Designing a minibinder against a PIN family toxin

The binder covers a largely hydrophobic patch of helices and loops, bordered by charged side chains and exposed backbone. This surface belongs to a putative toxin-antitoxin system toxin component of the PIN family, from the Terrabacteria group.

Target sequence: MSYIAVFDTNILISALLSTTSYPFQYLALAKTGKIKSVTCQGILDEFREKLLLKCKFSEEMAKAAVDEVLSFSNLVRISRTLKTIPADPDDDRVVECAVMGNVSHIVTGDKLR

Starting binder, 85 residues: PRLVVLGYDPRRGRLYWLPVSEETVRRYARRAREIRDDPEALEELAREIAREVARENGVDPASGPFFVRLEDDGVELNMAFNVRQ

The predicted pose of the binder on its target:
């Protein structure tokens, strides 16, 4: 496998809620091992929160969704990033995870800015 | 319009999609539009959707929880409900 990717929260949600979307296809590649998925607790916490509050998932369903992402992803711990993240003050959780995970690609649902 | 129905399997701890035909999607989208300003009616419609789609797929409607999300193209209506018996 030549690609290592981080998926932002909106990609994870879109993949769950549309089986005909590019996010769904990307996560299918990760589930089958064609690409390596890297994530971090900040992304997963945001994912769970949006599932509960915006999507109105039950606690059980939100936990099931998070556990599935964990089942095919490598979880990166950000032990120093609050103080040593690159000088750019942009507080993008996905960028932080990509740096710590040495990812080759960031998959996001929208271009930043 | 799009209609997504998800079920939850507590024995495996997993979500699964329940297929919904295009005809069923259009029918429920029309009904949801008629009651779009009535949250209690929309919640009851979501329960009805979950029951009908579950039966169509051989799933016990009482086995919930189910998640129902209806989205209409061009879009005056988006609804999402967690449905339990």
């Amino acid at each position: 496998m030549s690609y290592i990717a981080v998926f932002d929260t909106n990609i994870l949600i879109s993949a769950l809620l549309s089986t005909t979307s590019y996010p769904f296809q990307y996560l299918a590649l990760a589930k089958t091992g064609k690409i390596k998925s890297v994530t971090c607790q900040g992304i997963l916490d945001e994912f769970r929160e949006k599932l509960l509050l915006k999507c109105k998932f039950s606690e059980e369903m939100a936990k099931a969704a998070v556990d599935e992402v964990l089942s095919f992803s490598n979880l990166v711990r950000i032990s120093r990033t609050l103080k040593t993240i690159p000088a750019d003050p942009d507080d993008d959780r996905v960028v932080e995870c990509a740096v710590m995970g040495n990812v080759s690609h960031i998959v996001t649902g929208d271009k930043l800015r | 319009p799009r209609l997504v129905v998800l079920g939850y399997d507590p024995r495996r701890g997993r979500l699964y999609w329940l297929p919904v035909s295009e005809e069923t999607v259009r029918r429920y989208a029309r009904r949801a539009r008629e009651i779009r300003d009535d949250p209690e009616a929309l919640e009851e419609l979501a329960r009805e959707i979950a029951r009908e789609v579950a039966r169509e797929n051989g799933v016990d409607p009482a086995s919930g929880p189910f998640f129902v999300r209806l989205e209409d193209d061009g879009v005056e209506l988006n609804m999402a409900f967690n449905v339990r018996q």

All structures and binding effects here are computed rather than measured. Each mutant is built from and compared with the reference, meaning the best design so far. Swaps are always in the binder.

1. Q: What comes of leucine in place of Phe66 and glycine in place of Phe67, both on strand 3? A: The mutant greatly underperforms in silico, with no reliable bound arrangement. Phe66 only grazes the target, but Phe67 nestles against target Leu17, Cys55, Phe57 and Met61. Glycine probably leaves a hole there and loosens the strand, though the swaps are not separated.

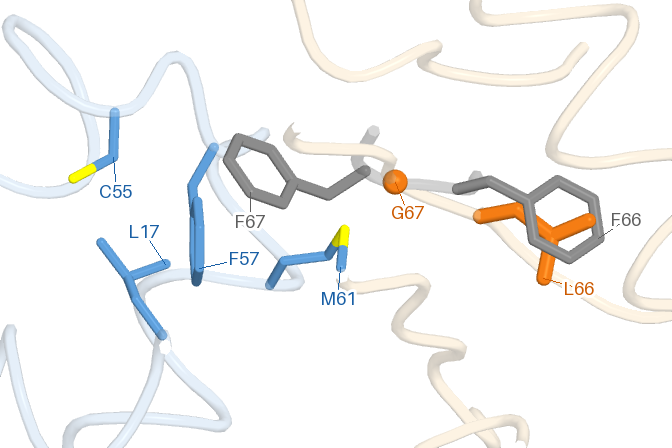
Glycine in place of Phe67 and leucine in place of Phe66, with old side chains gray, new ones orange, and target Leu17, Cys55, Phe57 and Met61 blue. Here and below, any dashes link polar atoms that lie close in one sampled model; the text goes by what most predictions agree on, which may be fewer bonds.

2. Q: What about methionine in place of Arg2 on strand 1 and arginine in place of Pro65 in a loop? A: The pair is predicted to weaken binding sharply. Arg2 brushes target Ser18, while Pro65 rests on target Met61. A flexible, charged arginine may suit that methionine poorly, but the mutant cannot be placed reliably enough to tell.

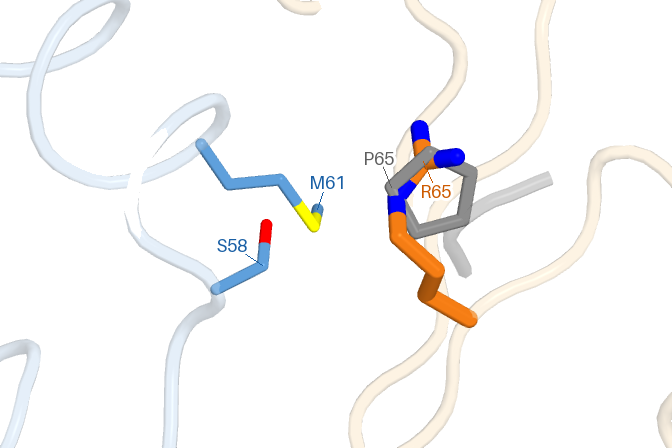
Arginine in place of Pro65, overlaid on the reference pose, near target Ser58 and Met61.

3. Q: How do histidine in place of Arg2, glutamine in place of Tyr8, leucine in place of Ala80 and serine in place of Asn82 fare on strands 1 and 4? A: They underperform badly in silico, leaving the docking uncertain. Tyr8 lies across target Glu60, Met61 and Ala64, and Asn82 meets target Ser58. Losing the aromatic ring may hurt, as may extra bulk at position 80 beside target Cys55 and Lys56.

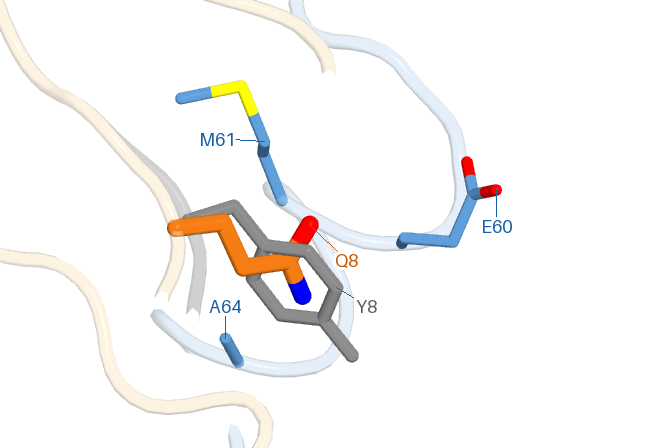
Glutamine in place of Tyr8, overlaid on the reference pose, near target Glu60, Met61 and Ala64.

4. Q: What does tryptophan in place of Leu15 do on strand 2? A: This swap alone is predicted to weaken binding greatly. Leu15 fits against Met61, Ala64 and Ala65 on a target helix. No convincing complex emerges with tryptophan, suggesting that its ring is too large for this spot.

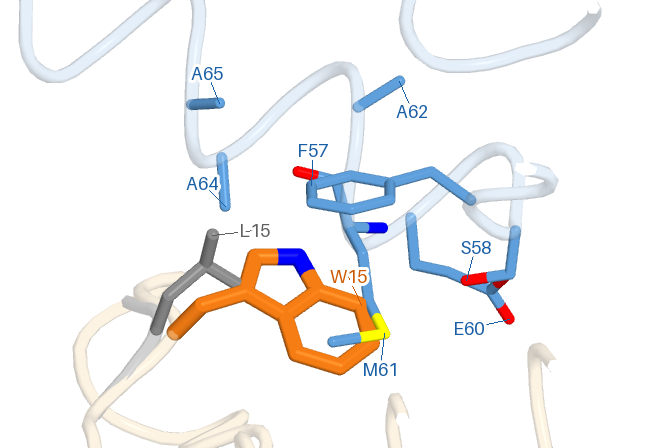
Tryptophan in place of Leu15, overlaid on the reference pose, near target Met61, Ala64 and Ala65.

5. Q: And serine in place of Asn78, on strand 4? A: Predicted binding is essentially unchanged, so the starting design remains the reference. Asn78 has no consistent partner, whereas serine hydrogen bonds to the backbone of target Cys55. The bond may merely replace one with water.

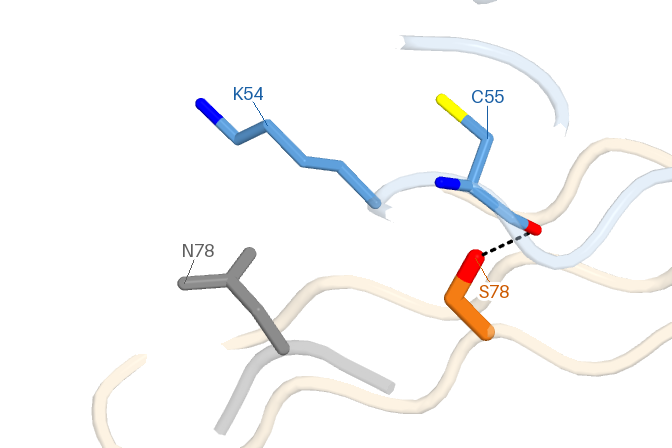
Serine in place of Asn78, with the old binder overlaid on the new pose, near target Lys54 and Cys55.

6. Q: What happens with tryptophan in place of Phe67 on strand 3? A: It outperforms in silico and becomes the reference. Tryptophan keeps the packing against target Leu17, Cys55, Phe57 and Met61 and adds a hydrogen bond to the Cys55 backbone. Its ring offers an NH donor that phenylalanine lacks, which plausibly explains the gain.

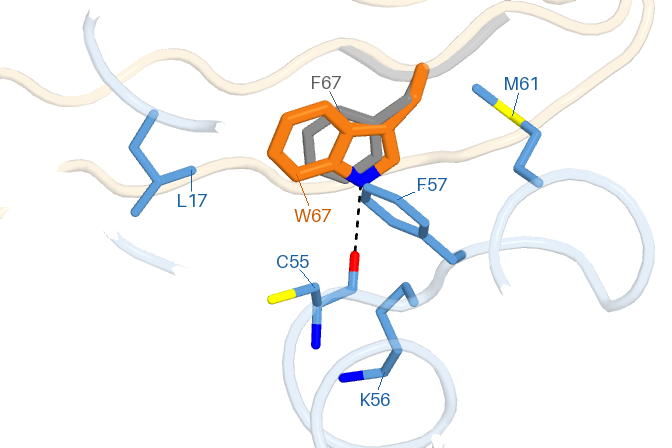
Tryptophan in place of Phe67, among target Leu17, Cys55, Phe57 and Met61.

7. Q: How does strand 3 respond to valine in place of Trp67 and glycine in place of Glu71? A: Binding is predicted to weaken greatly, and the binder's position becomes unclear. Valine probably cannot span the patch from target Leu17 to Met61, and its side chain cannot hydrogen bond. Glu71 has no lasting target contact, though glycine could destabilize the strand.

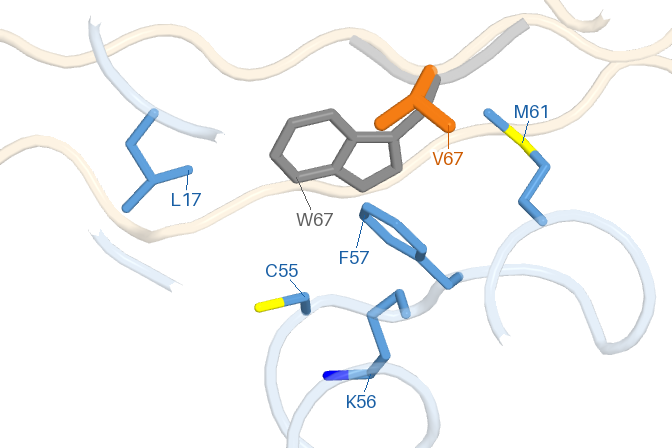
Valine in place of Trp67, overlaid on the reference pose, near target Leu17, Cys55, Phe57 and Met61.

8. Q: What follows from glutamine in place of Val4, lysine in place of Glu71, histidine in place of Asn78 and valine in place of Ala80, across strands 1, 3 and 4? A: The mutant underperforms heavily in silico and yields no trustworthy complex. Ala80 sits against target Phe57 in this reference, so branched valine may crowd it. Val4 skims target Leu16 and Leu17, and Asn78 skims target Lys54 to Lys56, where larger side chains could also interfere.

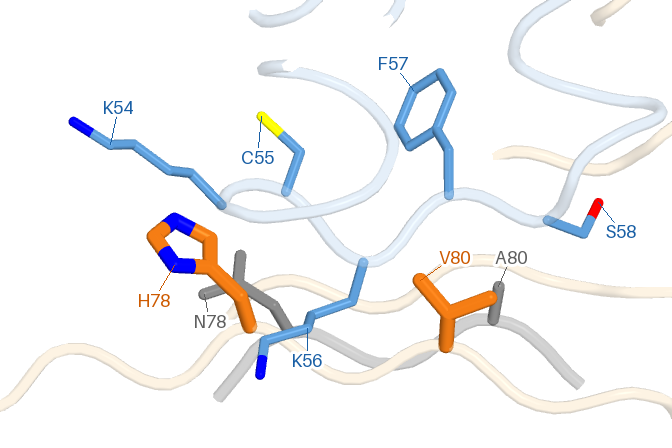
Valine in place of Ala80 and histidine in place of Asn78, beside target Lys54 through Ser58.

9. Q: What about tyrosine in place of Arg14 on strand 2, with isoleucine in place of Trp67? A: Predicted binding is much weaker, with no dependable docking. Arg14 only grazes target Ala64, so suspicion falls on position 67. Isoleucine is hydrophobic but lacks tryptophan's broad face and its donor for the target Cys55 backbone.

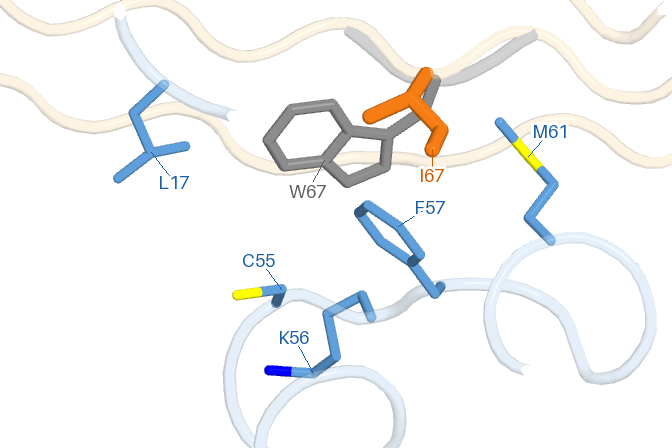
Isoleucine in place of Trp67, overlaid on the reference pose, near target Leu17, Cys55, Phe57 and Met61.

10. Q: How do arginine in place of Glu34 on helix 1 and phenylalanine in place of Arg69 on strand 3 fare? A: They are predicted to strengthen binding, and both enter the reference. Arg69 hardly reaches target Leu17, whereas phenylalanine settles against it, a likely better match for a nonpolar surface. Position 34 stays off the interface, though an indirect contribution is possible. Elsewhere, binder Arg2 gains a hydrogen bond to the target Leu17 backbone, binder Asn82 meets target Ser58, and binder Arg84 forms a salt bridge with target Glu60, while binder Ala80 leaves target Phe57.

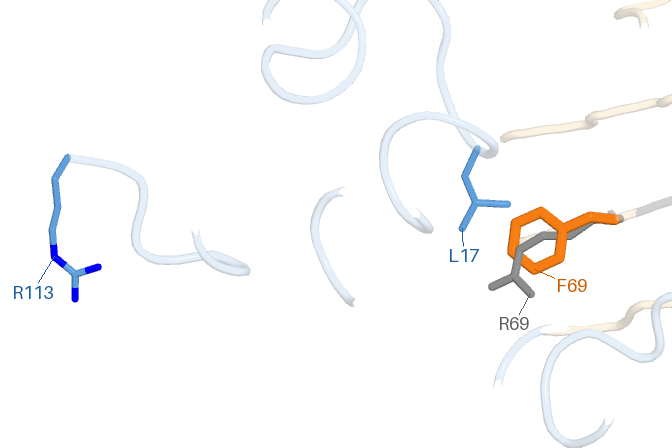
Phenylalanine in place of Arg69, with target Leu17 and Arg113.

11. Q: What comes of threonine in place of Arg2, tyrosine in place of Pro65, glutamine in place of Trp67 and methionine in place of Phe69? A: The combination underperforms by a wide margin in silico, and its placement is unresolved. It removes the aromatic rings covering target Leu17 and puts polar glutamine in a hydrophobic patch, a likely cost. Tyrosine may also fit poorly where proline meets target Glu60 and Met61.

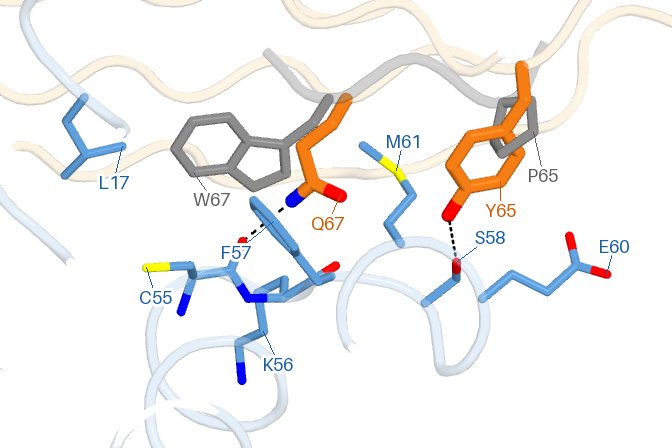
Glutamine in place of Trp67 and tyrosine in place of Pro65, near target Leu17, Phe57, Glu60 and Met61.

12. Q: What do asparagine in place of Arg2 and threonine in place of Val4 do on strand 1? A: They are predicted to weaken binding. Asn2 keeps the hydrogen bond to the target Leu17 backbone, and Thr4 trades valine's packing on that leucine for a bond to its backbone. Binder Asn78 gains a backbone bond to target Lys54, but binder Asn82 leaves target Ser58 and the salt bridge to target Glu60 disappears. These losses may outweigh the new bonds.

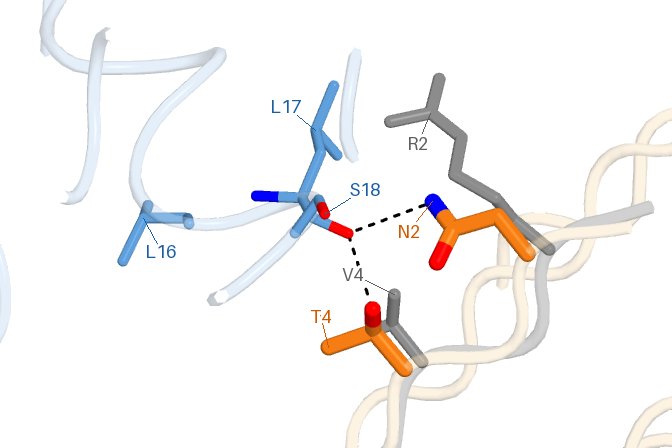
Threonine in place of Val4 and asparagine in place of Arg2, beside target Leu16, Leu17 and Ser18.

13. Q: What happens with phenylalanine in place of both Tyr8 and Trp67, arginine in place of Glu43 on helix 2, and glutamate in place of Val75 in a loop? A: In silico, the mutant greatly underperforms. Both new rings keep their predecessors' packing partners and binder Arg2 gains contact with target Ser18, but the bond to the target Cys55 backbone is lost. Positions 43 and 75 stay off the interface. These modest contact changes do not explain so large a drop.

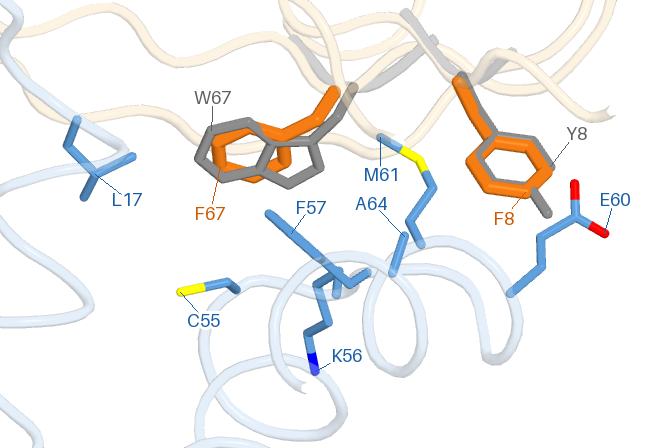
Phenylalanine in place of both Trp67 and Tyr8, near target Leu17, Cys55, Phe57, Glu60, Met61 and Ala64.

14. Q: What about asparagine in place of Arg2, threonine in place of Val4, leucine in place of Trp67 and serine in place of Ala80? A: This mutant outperforms in silico, and all four swaps join the reference. Leu67 retains only target Phe57, while Ser80 touches target Cys55 and takes over the hydrogen bond to its backbone. Binder Asn82 shifts from target Ser58 to Lys56, bonding to that backbone too. Asn2 and Thr4 both bond to the target Leu17 backbone and rest against target Ser18 and Leu17 respectively, while binder Pro65 eases away from target Glu60 and Met61. Since the strand 1 pair underperforms alone in mutant 12, Leu67 and Ser80 jointly make the difference. Perhaps the smaller leucine lets strand 4 approach the target backbone.

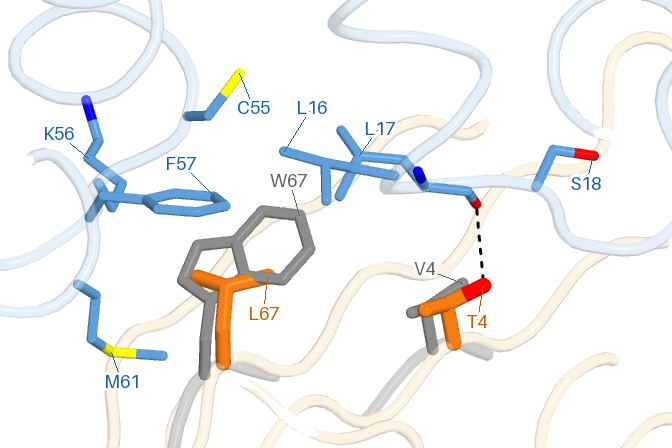
Leucine in place of Trp67 and threonine in place of Val4, near target Leu17, Ser18, Cys55 and Phe57.

15. Q: How do serine in place of Arg14, aspartate in place of Pro65, phenylalanine in place of Leu67 and isoleucine in place of Phe69 fare? A: A large weakening of binding is predicted. Phe67 regains broad packing, Ile69 still meets target Leu17, and position 14 stays peripheral. Asp65 bonds to target Ser58 and touches target Met61, but sits near target Glu60, where like charges probably repel. Binder Asn2 also loses its contacts, and binder Leu6 moves from target Phe57 to Leu16, so the cost may be shared.

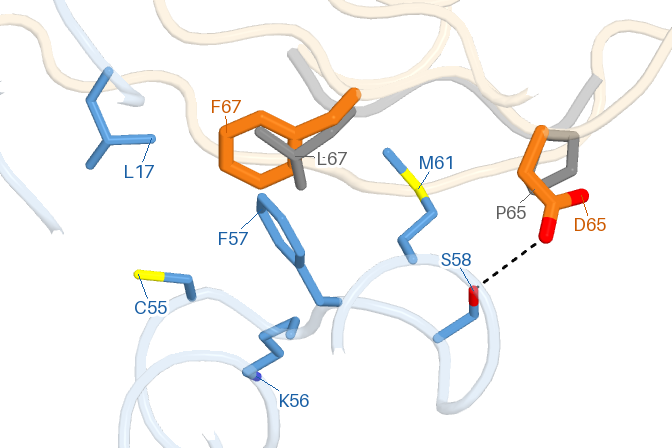
Phenylalanine in place of Leu67 and aspartate in place of Pro65, near target Leu17, Phe57, Ser58 and Met61.

16. Q: What follows from phenylalanine in place of both Leu6 and Leu15, glutamate in place of Gly7 and tyrosine in place of Phe69, across strands 1 to 3? A: The mutant underperforms severely in silico, without a credible bound structure. Leu6 fits against target Phe57 and Leu15 against target Met61, Ala64 and Ala65, so rings may overfill both sites. Glutamate also adds bulk and charge where glycine just reaches target Met61.

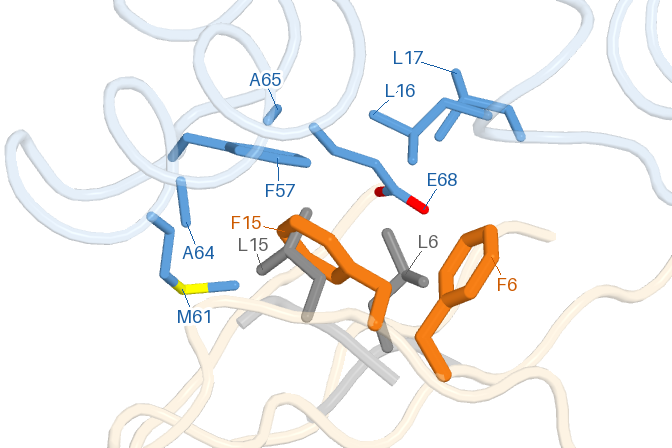
Phenylalanine in place of both Leu15 and Leu6, near target Phe57, Met61, Ala64 and Ala65.

17. Q: And phenylalanine in place of both Tyr8 and Leu15, alanine in place of Leu67 and aspartate in place of Asn82? A: Together they are predicted to weaken binding greatly. Positions 8 and 15 both lose target Met61, although binder Pro65 regains it, and Ala67 still touches target Phe57. Asp82 lets go of target Lys56, perhaps because it lacks asparagine's side-chain donor, and binder Ser80 switches from target Cys55 to the Lys56 backbone. No single swap can be blamed.

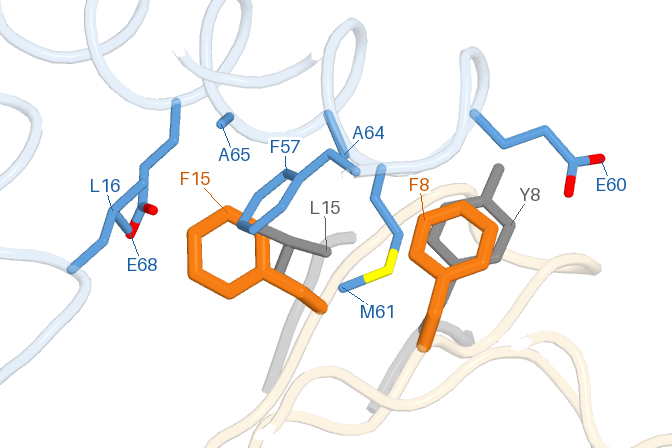
Phenylalanine in place of both Leu15 and Tyr8, near target Glu60, Met61, Ala64 and Ala65.

The best design is mutant 14, which far outperforms the start in silico and has a confidently predicted interface. It carries Asn2, Thr4, Arg34, Leu67, Phe69 and Ser80.

Final sequence: PNLTVLGYDPRRGRLYWLPVSEETVRRYARRARRIRDDPEALEELAREIAREVARENGVDPASGPFLVFLEDDGVELNMSFNVRQ

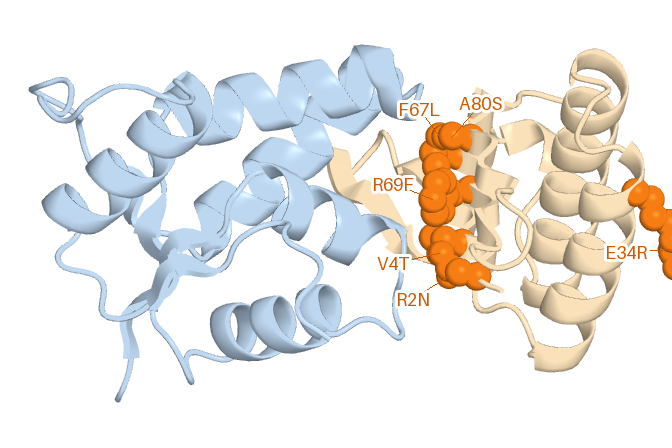
The final complex, with the target pale blue, the binder pale orange and side chains that differ from the start as orange spheres.

For this target, the predictions favor a fitted hydrophobic center. Binder Leu6 and Leu67 meet target Phe57, binder Phe69 covers target Leu17, and binder Tyr8 and Leu15 lie along the target helix around Met61 and Ala64. Binder Trp17, never swapped, contacts target Leu16, Thr19 and Phe24 and bonds to the Leu16 backbone.

Around that center, they favor compact polar side chains that reach the target's backbone: binder Asn2 and Thr4 at target Leu17, and binder Ser80 and Asn82 at target Cys55 and Lys56. These choices depend on one another. At binder position 67, tryptophan outperforms phenylalanine in the starting design, while leucine is favored in company with Asn2, Thr4 and Ser80.

The clearest thing to avoid is a bulky ring at binder position 15. Combined swaps also argue, less directly, against negative charge near target Glu60, against replacing binder Tyr8 or Pro65, and against tiny, beta-branched or polar residues at binder position 67. An added hydrogen bond is not enough by itself, and the predictions favor designs in which such bonds come with close packing.